Scientist: The target is a response regulatory domain-containing protein from Cytophagales: MSSASLKPILVVEDSTEDFTALGRAFRKHALQNPVLRCTDGDQALEYLQGYGRNIKWPAVLPAIILLDLNMPGTDGRAVLDVVKHDDALNTIPIIIFSTSSNSKDIEECYRLGANSYLTKPIDYAAMEEKVRLIVQYWLSAVELPSN

The starting minibinder is: PSENDERAYEQLEALLAEDGPEALITVQDDDGETVRVPAIYLRAHLMGYKVEWLYVSGGKIHRITLEPRQ

In silico complex, binder last:
Amino acid sequence: MSSASLKPILVVEDSTEDFTALGRAFRKHALQNPVLRCTDGDQALEYLQGYGRNIKWPAVLPAIILLDLNMPGTDGRAVLDVVKHDDALNTIPIIIFSTSSNSKDIEECYRLGANSYLTKPIDYAAMEEKVRLIVQYWLSAVELPSN
Amino acid sequence: PSENDERAYEQLEALLAEDGPEALITVQDDDGETVRVPAIYLRAHLMGYKVEWLYVSGGKIHRITLEPRQ
Repeated sequence: MSSASLKPILVVEDSTEDFTALGRAFRKHALQNPVLRCTDGDQALEYLQGYGRNIKWPAVLPAIILLDLNMPGTDGRAVLDVVKHDDALNTIPIIIFSTSSNSKDIEECYRLGANSYLTKPIDYAAMEEKVRLIVQYWLSAVELPSN
Repeated sequence: PSENDERAYEQLEALLAEDGPEALITVQDDDGETVRVPAIYLRAHLMGYKVEWLYVSGGKIHRITLEPRQ
């Protein structure tokens, strides 16, 4: 299996500590997909929309998006809303990964089209288990759109 | 912009024009090891964004960080 043929996981995460923890967990669970990090919502939207320019080579669309809600600049909810209302992007699964367990936040994200919502745990072992579930379900068990 | 940044941009554009969107480029990971990655993914760096990448090759995960262009 060639890594070059796998779509990336797009991780939208402003915390280097949280991204490092995700990377360790991905390694532990033998992730094969490339992982691309965006540090804010504006970067994520520019990547997904081809950098707002008439470029020769389109961005490689991700297999899934792992999206934090609280970021400087563009809010994660705004990213979710834009992606799910764009006909070229709206089939990409978006998994919210947020410190908030507030029921209103959860309900709003699902109304905007989130495919799942996971609360970030504080505990390291719990973090690894959440990542294992993401890898096992979204990247192994389910069928994903080609584009 | 530095001469190295302009050279990298020209090399990327030439590679993509000749080999297409699946073209690979050799980069060094954060530990100094070389890895071949799809060149199209590095376009964000040339647009001024920080690039952070975890890429699996040869059974290893490579971390590649390119700071934003100045």

Every structure and outcome here is a computed prediction, unconfirmed by experiment.

What happens with Ala44Arg, Leu54Tyr and Arg63Asn in the binder?

Colleague: Ala44 touches target Tyr51, Leu54 meets target Phe19 and Val35, and Arg63 reaches target Phe19 and Thr20. The mutant scores below the start. It has no reliable pose, and no single substitution can be blamed.

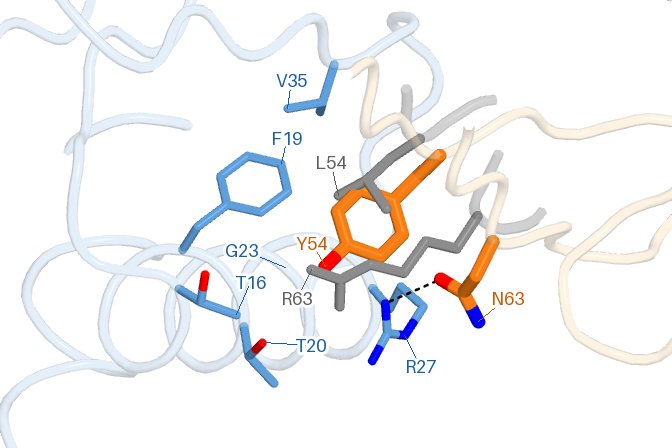
Leu54Tyr and Arg63Asn near target Phe19, Thr20 and Val35, with old side chains gray, new ones orange and target residues blue. Throughout, dashed lines are the polar contacts of just the one model drawn; only those that persist from model to model count as bonds in the text.

Scientist: What about Tyr41Val alone?

Colleague: Tyr41, in the binder's second helix, rests against target Val60. Predicted binding is weaker. The binder cannot be placed confidently, perhaps because valine lacks the ring's reach.

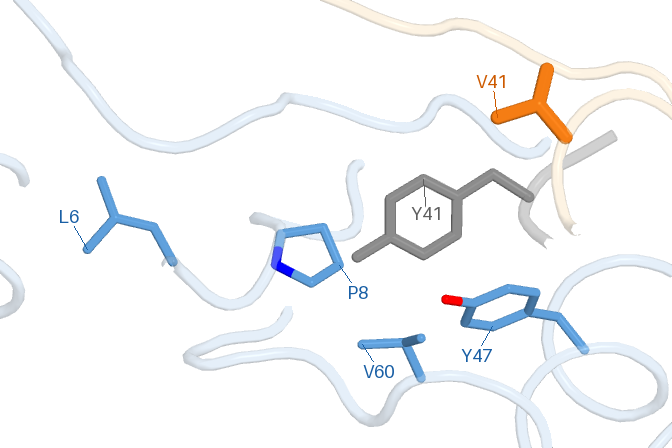
Tyr41Val laid onto the earlier pose, near target Pro8 and Val60.

Scientist: And Leu54Gly?

Colleague: Leu54, in the third strand, pairs its backbone with target Val35 while its side chain meets that residue and target Phe19. This scores below the start. No dependable pose emerges; glycine probably both removes hydrophobic packing and loosens the strand.

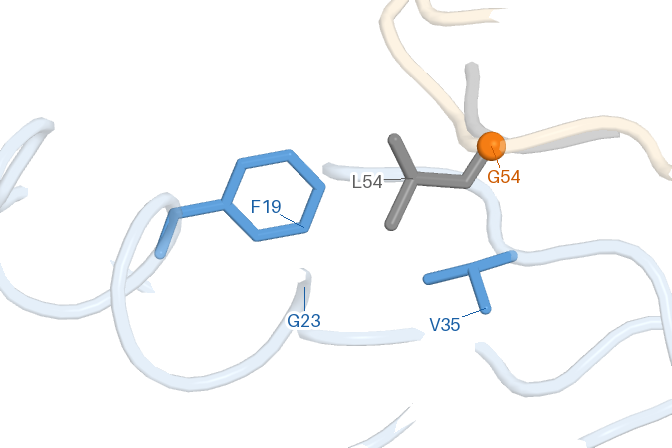
Leu54Gly laid onto the earlier pose, near target Phe19 and Val35.

Scientist: How do Ile40Tyr, Glu52Trp and Leu54His fare together?

Colleague: Ile40 grazes target Trp57, Pro58 and Val60. Glu52 makes a salt bridge and backbone hydrogen bond with target Arg37, and Leu54 covers target Phe19. Binding is predicted to be weaker. The pose is uncertain, though losing the charge pair could contribute.

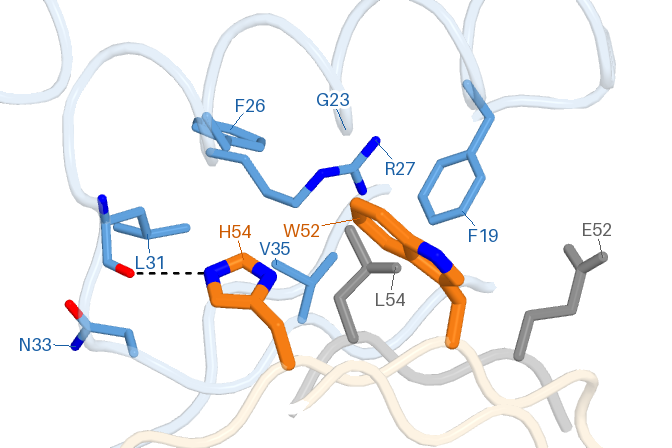
Leu54His and Glu52Trp, with target Phe19 and Val35.

Scientist: What do Gly20Asp and Ile61Met do?

Colleague: Gly20, in a loop, skims target Trp57, and Ile61, in the fourth strand, lies against target Arg27. The mutant scores far above the start and becomes the best design so far. Asp20 stays peripheral, while Met61 reaches target Phe26 as well as Arg27. Binder Leu15 and Ala39 also gain packing against target Trp57. Flexible methionine may fit the target helix better, but its effect is not isolated.

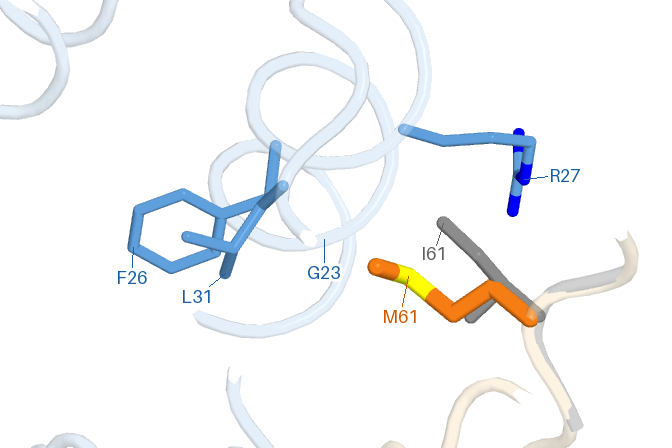
Ile61Met beside target Phe26 and Arg27.

Scientist: Keeping those, what about Leu15Tyr, Met47Phe and Lys50Glu?

Colleague: Leu15 touches target Trp57, Met47 meets target Tyr51 and Ile55, and Lys50 brushes target Gln43. This scores below the best design so far. Phe47 keeps its partners and the Glu50 backbone bonds to target Gln43, but binder Tyr15 and Pro21 lose target Trp57, which may be the cost.

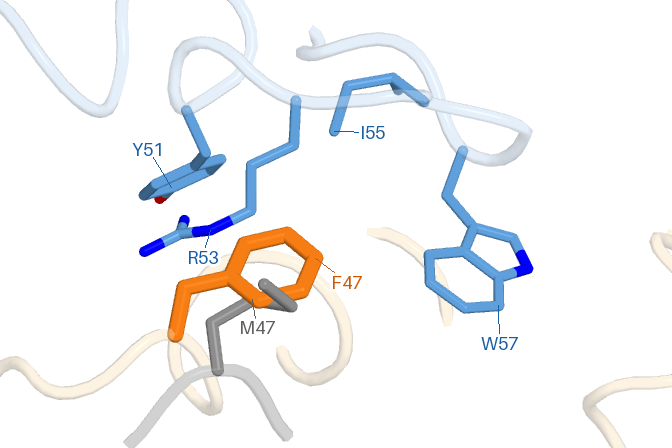
Met47Phe near target Tyr51 and Ile55.

Scientist: And Lys50Asp with Leu54Arg?

Colleague: Lys50 has only that glancing contact, whereas Leu54 sits on target Phe19 and Val35. Predicted binding is far weaker. There is no trustworthy pose, but a charge on that hydrophobic patch is a plausible cause.

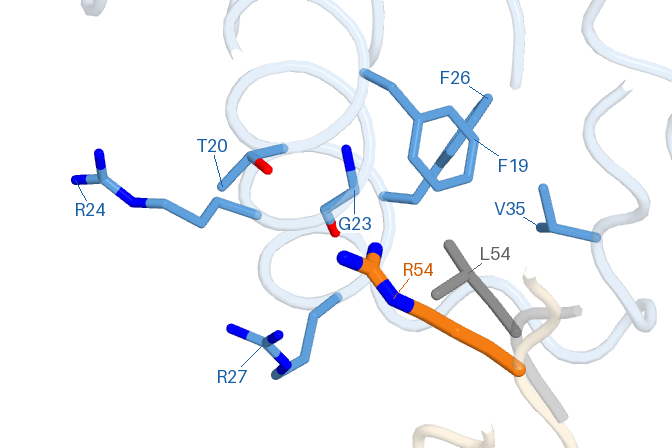
Leu54Arg near target Phe19 and Val35.

Scientist: What does Trp53Gln do?

Colleague: Trp53, in the third strand, spans target Pro8, Pro34, Val35 and Leu36. The mutant scores about the same and is not kept. Gln53 retains only target Leu36, suggesting that the large ring's other contacts add little.

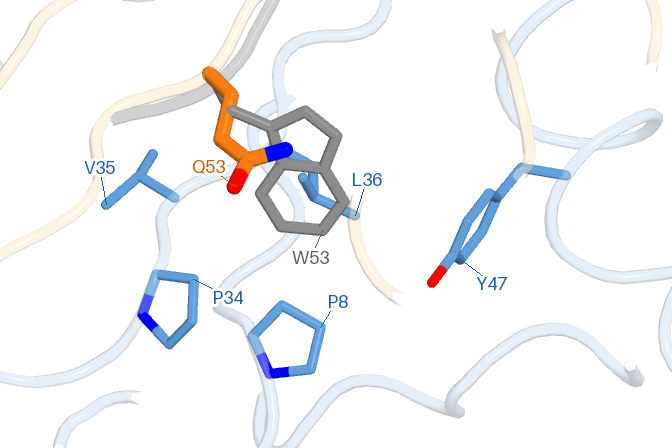
Trp53Gln near target Pro8, Pro34 and Leu36.

Scientist: How about Arg63Tyr?

Colleague: Arg63, in the fourth strand, only just reaches target Thr20 here. The result is far below the best design so far. Tyr63 grazes target Phe19, Thr20, Gly23 and Arg24, while binder Asp19 loses target Lys56 and binder Met47 loses target Tyr51. The local contacts do not explain so large a drop.

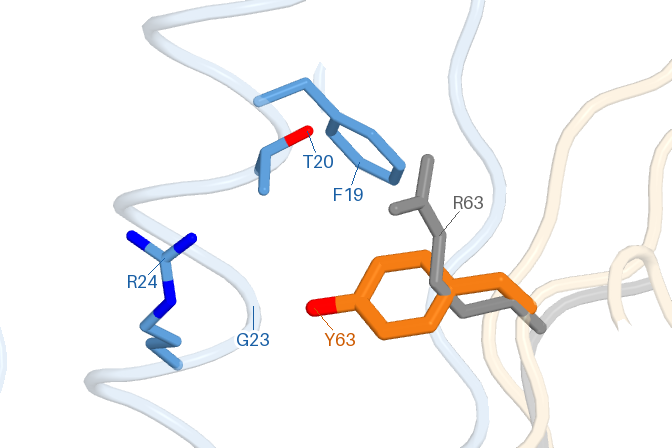
Arg63Tyr beside target Phe19, Thr20, Gly23 and Arg24.

Scientist: What does Tyr41Val do in this background?

Colleague: Tyr41 now hydrogen-bonds to the target backbone at Ser3, Ala4 and Leu6, and lies against target Pro34 and Val60. Modelled binding is far weaker. The pose is unresolved, probably because valine offers neither the ring nor its hydroxyl.

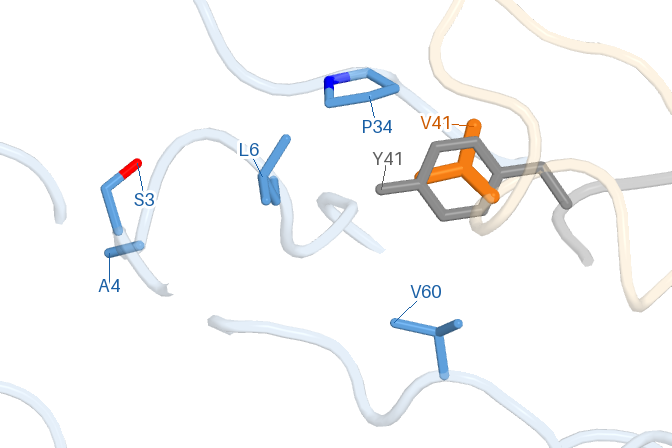
Tyr41Val with target Ser3, Ala4, Leu6, Pro34 and Val60.

Scientist: And Leu15Tyr, Pro21Val and Tyr55Asn?

Colleague: Leu15 and Pro21 both touch target Trp57, while Tyr55 lies along target Ser3 and Ala4, bonding to the latter's backbone. The mutant scores far below the best design so far. It has no reliable placement, possibly because two patches are disturbed at once.

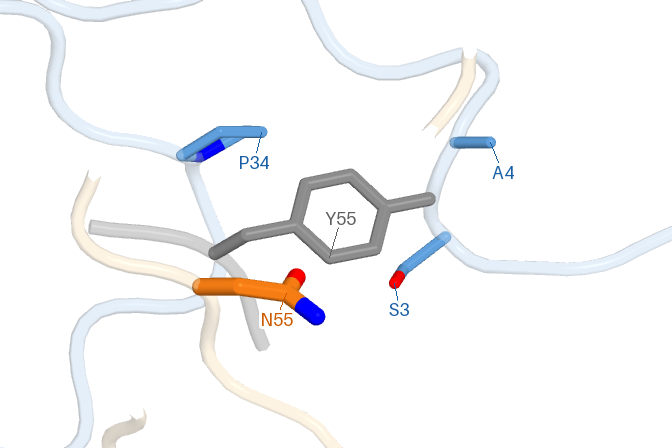
Tyr55Asn near target Ser3, Ala4 and Pro34.

Scientist: What about Arg43Ile, Leu46Met and Tyr55Arg?

Colleague: Arg43 nestles against a target loop, hydrogen-bonding to its backbone at Trp57 and Pro58. Leu46 touches that same tryptophan, and Tyr55 meets target Ser3 and Ala4. Predicted binding is much weaker. The pose is uncertain; isoleucine's inability to make side-chain hydrogen bonds may be part of the reason.

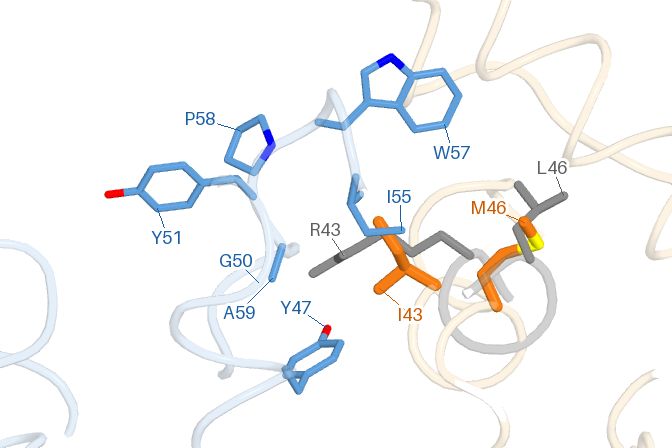
Arg43Ile and Leu46Met near target Tyr51, Trp57 and Pro58.

Scientist: How do Leu12Glu, Asp19Pro and Leu54Ile compare?

Colleague: Leu12 brushes target Trp57, Asp19 touches target Lys56, and Leu54 covers target Phe19 and Val35. Together they score below the best design so far. Ile54 preserves leucine's contacts, but Glu12 has no stable partner and Pro19 only grazes the target. Binder Leu16 loses target Trp57 as binder Ile40 gains it, so rearrangement there may be responsible.

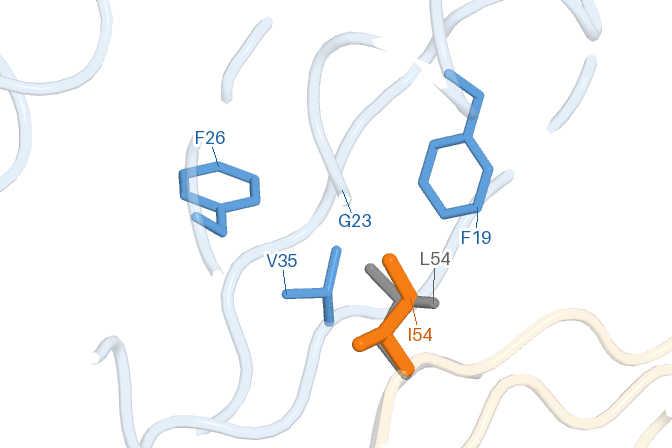
Leu54Ile beside target Phe19 and Val35.

Scientist: And Tyr49Arg with Leu54Ser?

Colleague: Tyr49, in a loop, hydrogen-bonds to target Glu46 and touches target Tyr51; Leu54 occupies its hydrophobic patch. Binding is expected to be far weaker. Arg49 forms a salt bridge with target Glu46 and Ser54 keeps the strand pairing, but Ser54 loses target Phe19 and binder Met61 loses target Phe26. The new charge pair apparently cannot replace the lost packing.

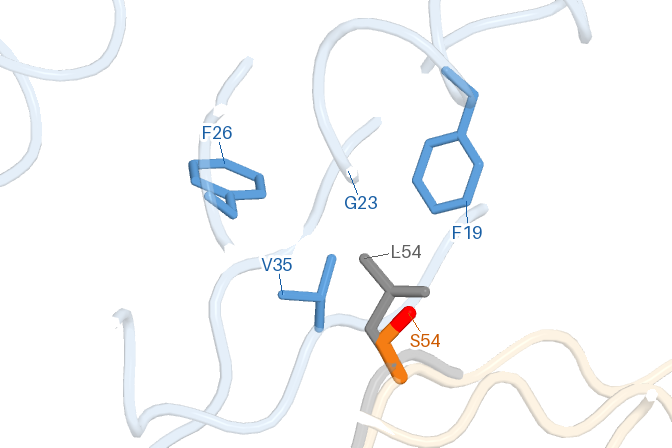
Leu54Ser near target Phe19, Phe26 and Val35.

Scientist: What does Leu15Ala do?

Colleague: Leu15, in the first helix, leans on target Trp57. This scores above the best design so far and takes its place. Ala15 still touches the tryptophan, so the contacts do not explain the gain; a small, helix-favoring residue may simply fit more easily.

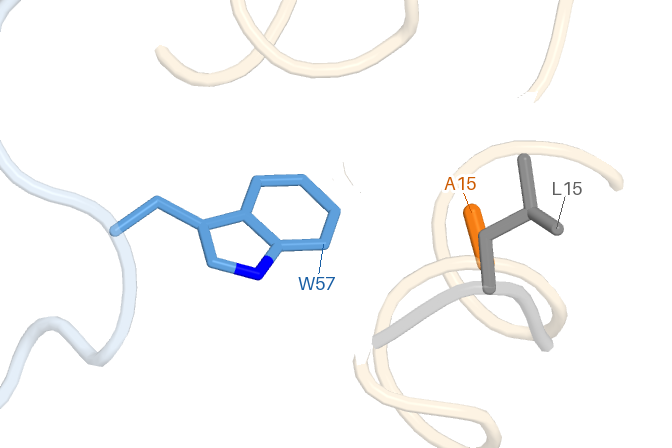
Leu15Ala beside target Trp57.

Scientist: From there, what about Ala15Met, Asp20Tyr and Arg43Phe?

Colleague: Ala15 touches target Trp57, Asp20 skims it, and Arg43 bonds to the target backbone at Gly50, Trp57 and Pro58. Predicted binding is far weaker. The binder shifts, Met15 and Tyr20 make no lasting contact, and Phe43 retains only packing against target Trp57. Losing arginine's hydrogen bonds probably contributes.

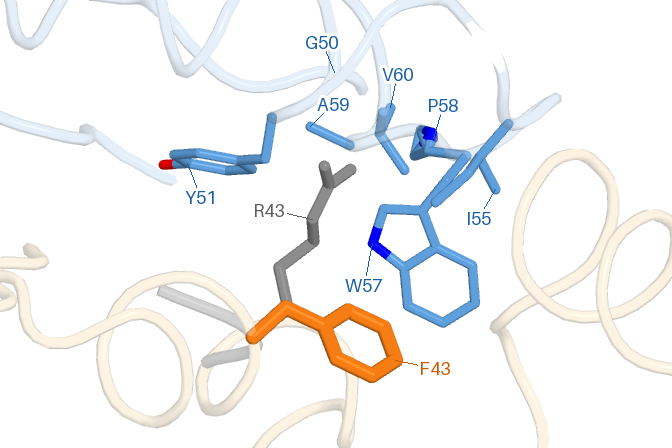
Arg43Phe near target Gly50, Trp57 and Pro58.

Scientist: And Leu12Phe with Trp53Tyr?

Colleague: Leu12 grazes target Trp57, and Trp53 spans target Pro8 and Pro34 through Leu36. Predicted binding is essentially unchanged, so neither is kept. Tyr53 holds only target Leu36. Phe12 gains target Trp57 as binder Ala15 loses it, perhaps an even trade.

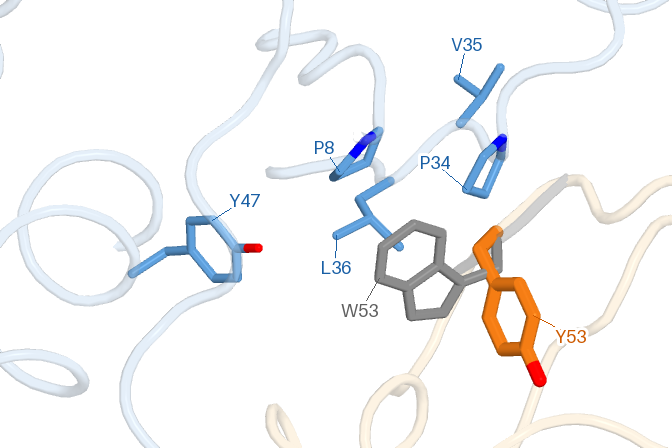
Trp53Tyr near target Pro8, Pro34 and Leu36.

Scientist: What about Pro21Tyr and Pro38Val?

Colleague: Pro21, in a loop, meets target Trp57, and Pro38, in the second strand, meets target Ala4. The mutant scores below the best design so far. Both contacts survive and Tyr21 adds target Pro58, but binder Tyr41, Met47 and Tyr55 each lose an interaction. The prolines may help hold the binder's shape.

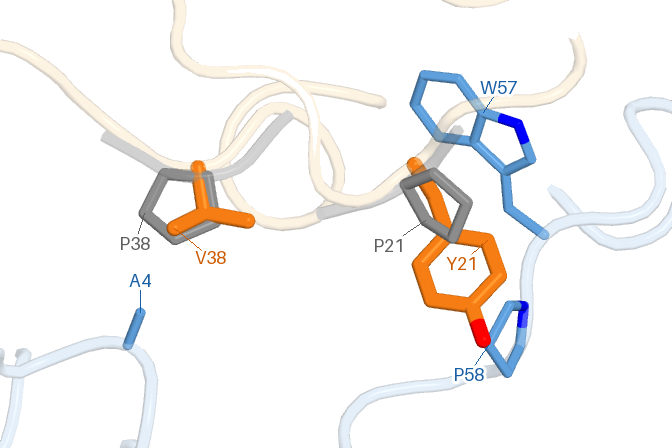
Pro21Tyr and Pro38Val with target Ala4, Trp57 and Pro58.

Scientist: How do Asp20Ile, Trp53Met and Leu54Tyr fare?

Colleague: Asp20 skims target Trp57, Trp53 covers target Leu36 and its neighbors, and Leu54 meets target Phe19 and Val35. Predicted binding is stronger, and all three are kept. Ile20 stays peripheral and Met53 touches only target Leu36, while Tyr54 keeps leucine's contacts and adds target Gly23. Its ring may fill space over that glycine, though it cannot be credited alone. Leu54Tyr also appears in the lower-scoring mutant with Ala44Arg and Arg63Asn, so context seems to matter.

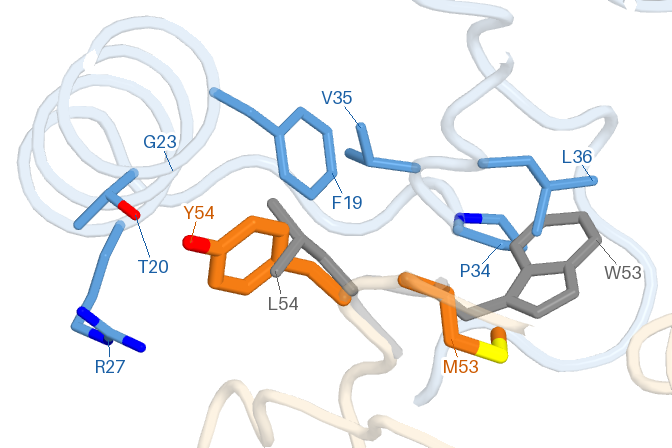
Leu54Tyr and Trp53Met near target Phe19, Gly23, Val35 and Leu36.

Scientist: Which design is best overall?

Colleague: That one, which scores far above the start and has a confidently predicted interface. It carries Leu15Ala, Gly20Ile, Trp53Met, Leu54Tyr and Ile61Met: PSENDERAYEQLEAALAEDIPEALITVQDDDGETVRVPAIYLRAHLMGYKVEMYYVSGGKMHRITLEPRQ

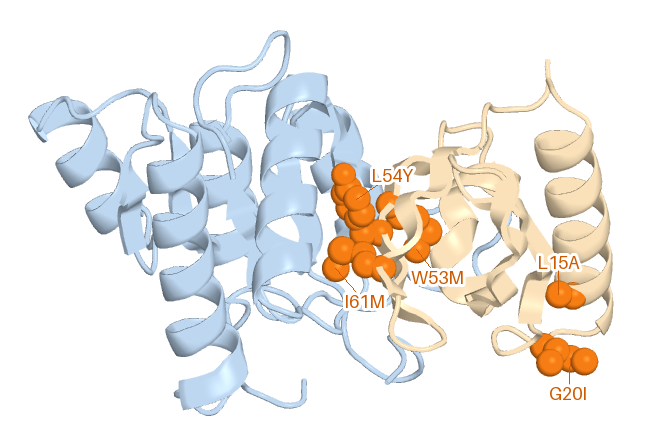
The final complex, with the target pale blue, the binder pale orange and side chains that differ from the start as orange spheres.

Scientist: What does this target want from a binder?

Colleague: The predictions favor a binder strand paired with target Val35 and Arg37, with Glu52 supplying a salt bridge and leucine or tyrosine at binder position 54 covering target Phe19. Nearby, the best design uses Met61 against target Phe26 and Arg27, and Arg63 at target Thr20. The predictions also favor keeping binder Tyr41 and Arg43, which hydrogen-bond to the target backbone, and placing compact Ala15 and Pro21 against target Trp57. Binder position 53 tolerates varied side chains.

In the binder, they argue against valine at 41, glycine at 54 and tyrosine at 63. Less certainly, since the evidence comes from combined substitutions, they disfavor small polar or charged residues at 54, bulky ones at 15 and hydrophobic replacements for Arg43.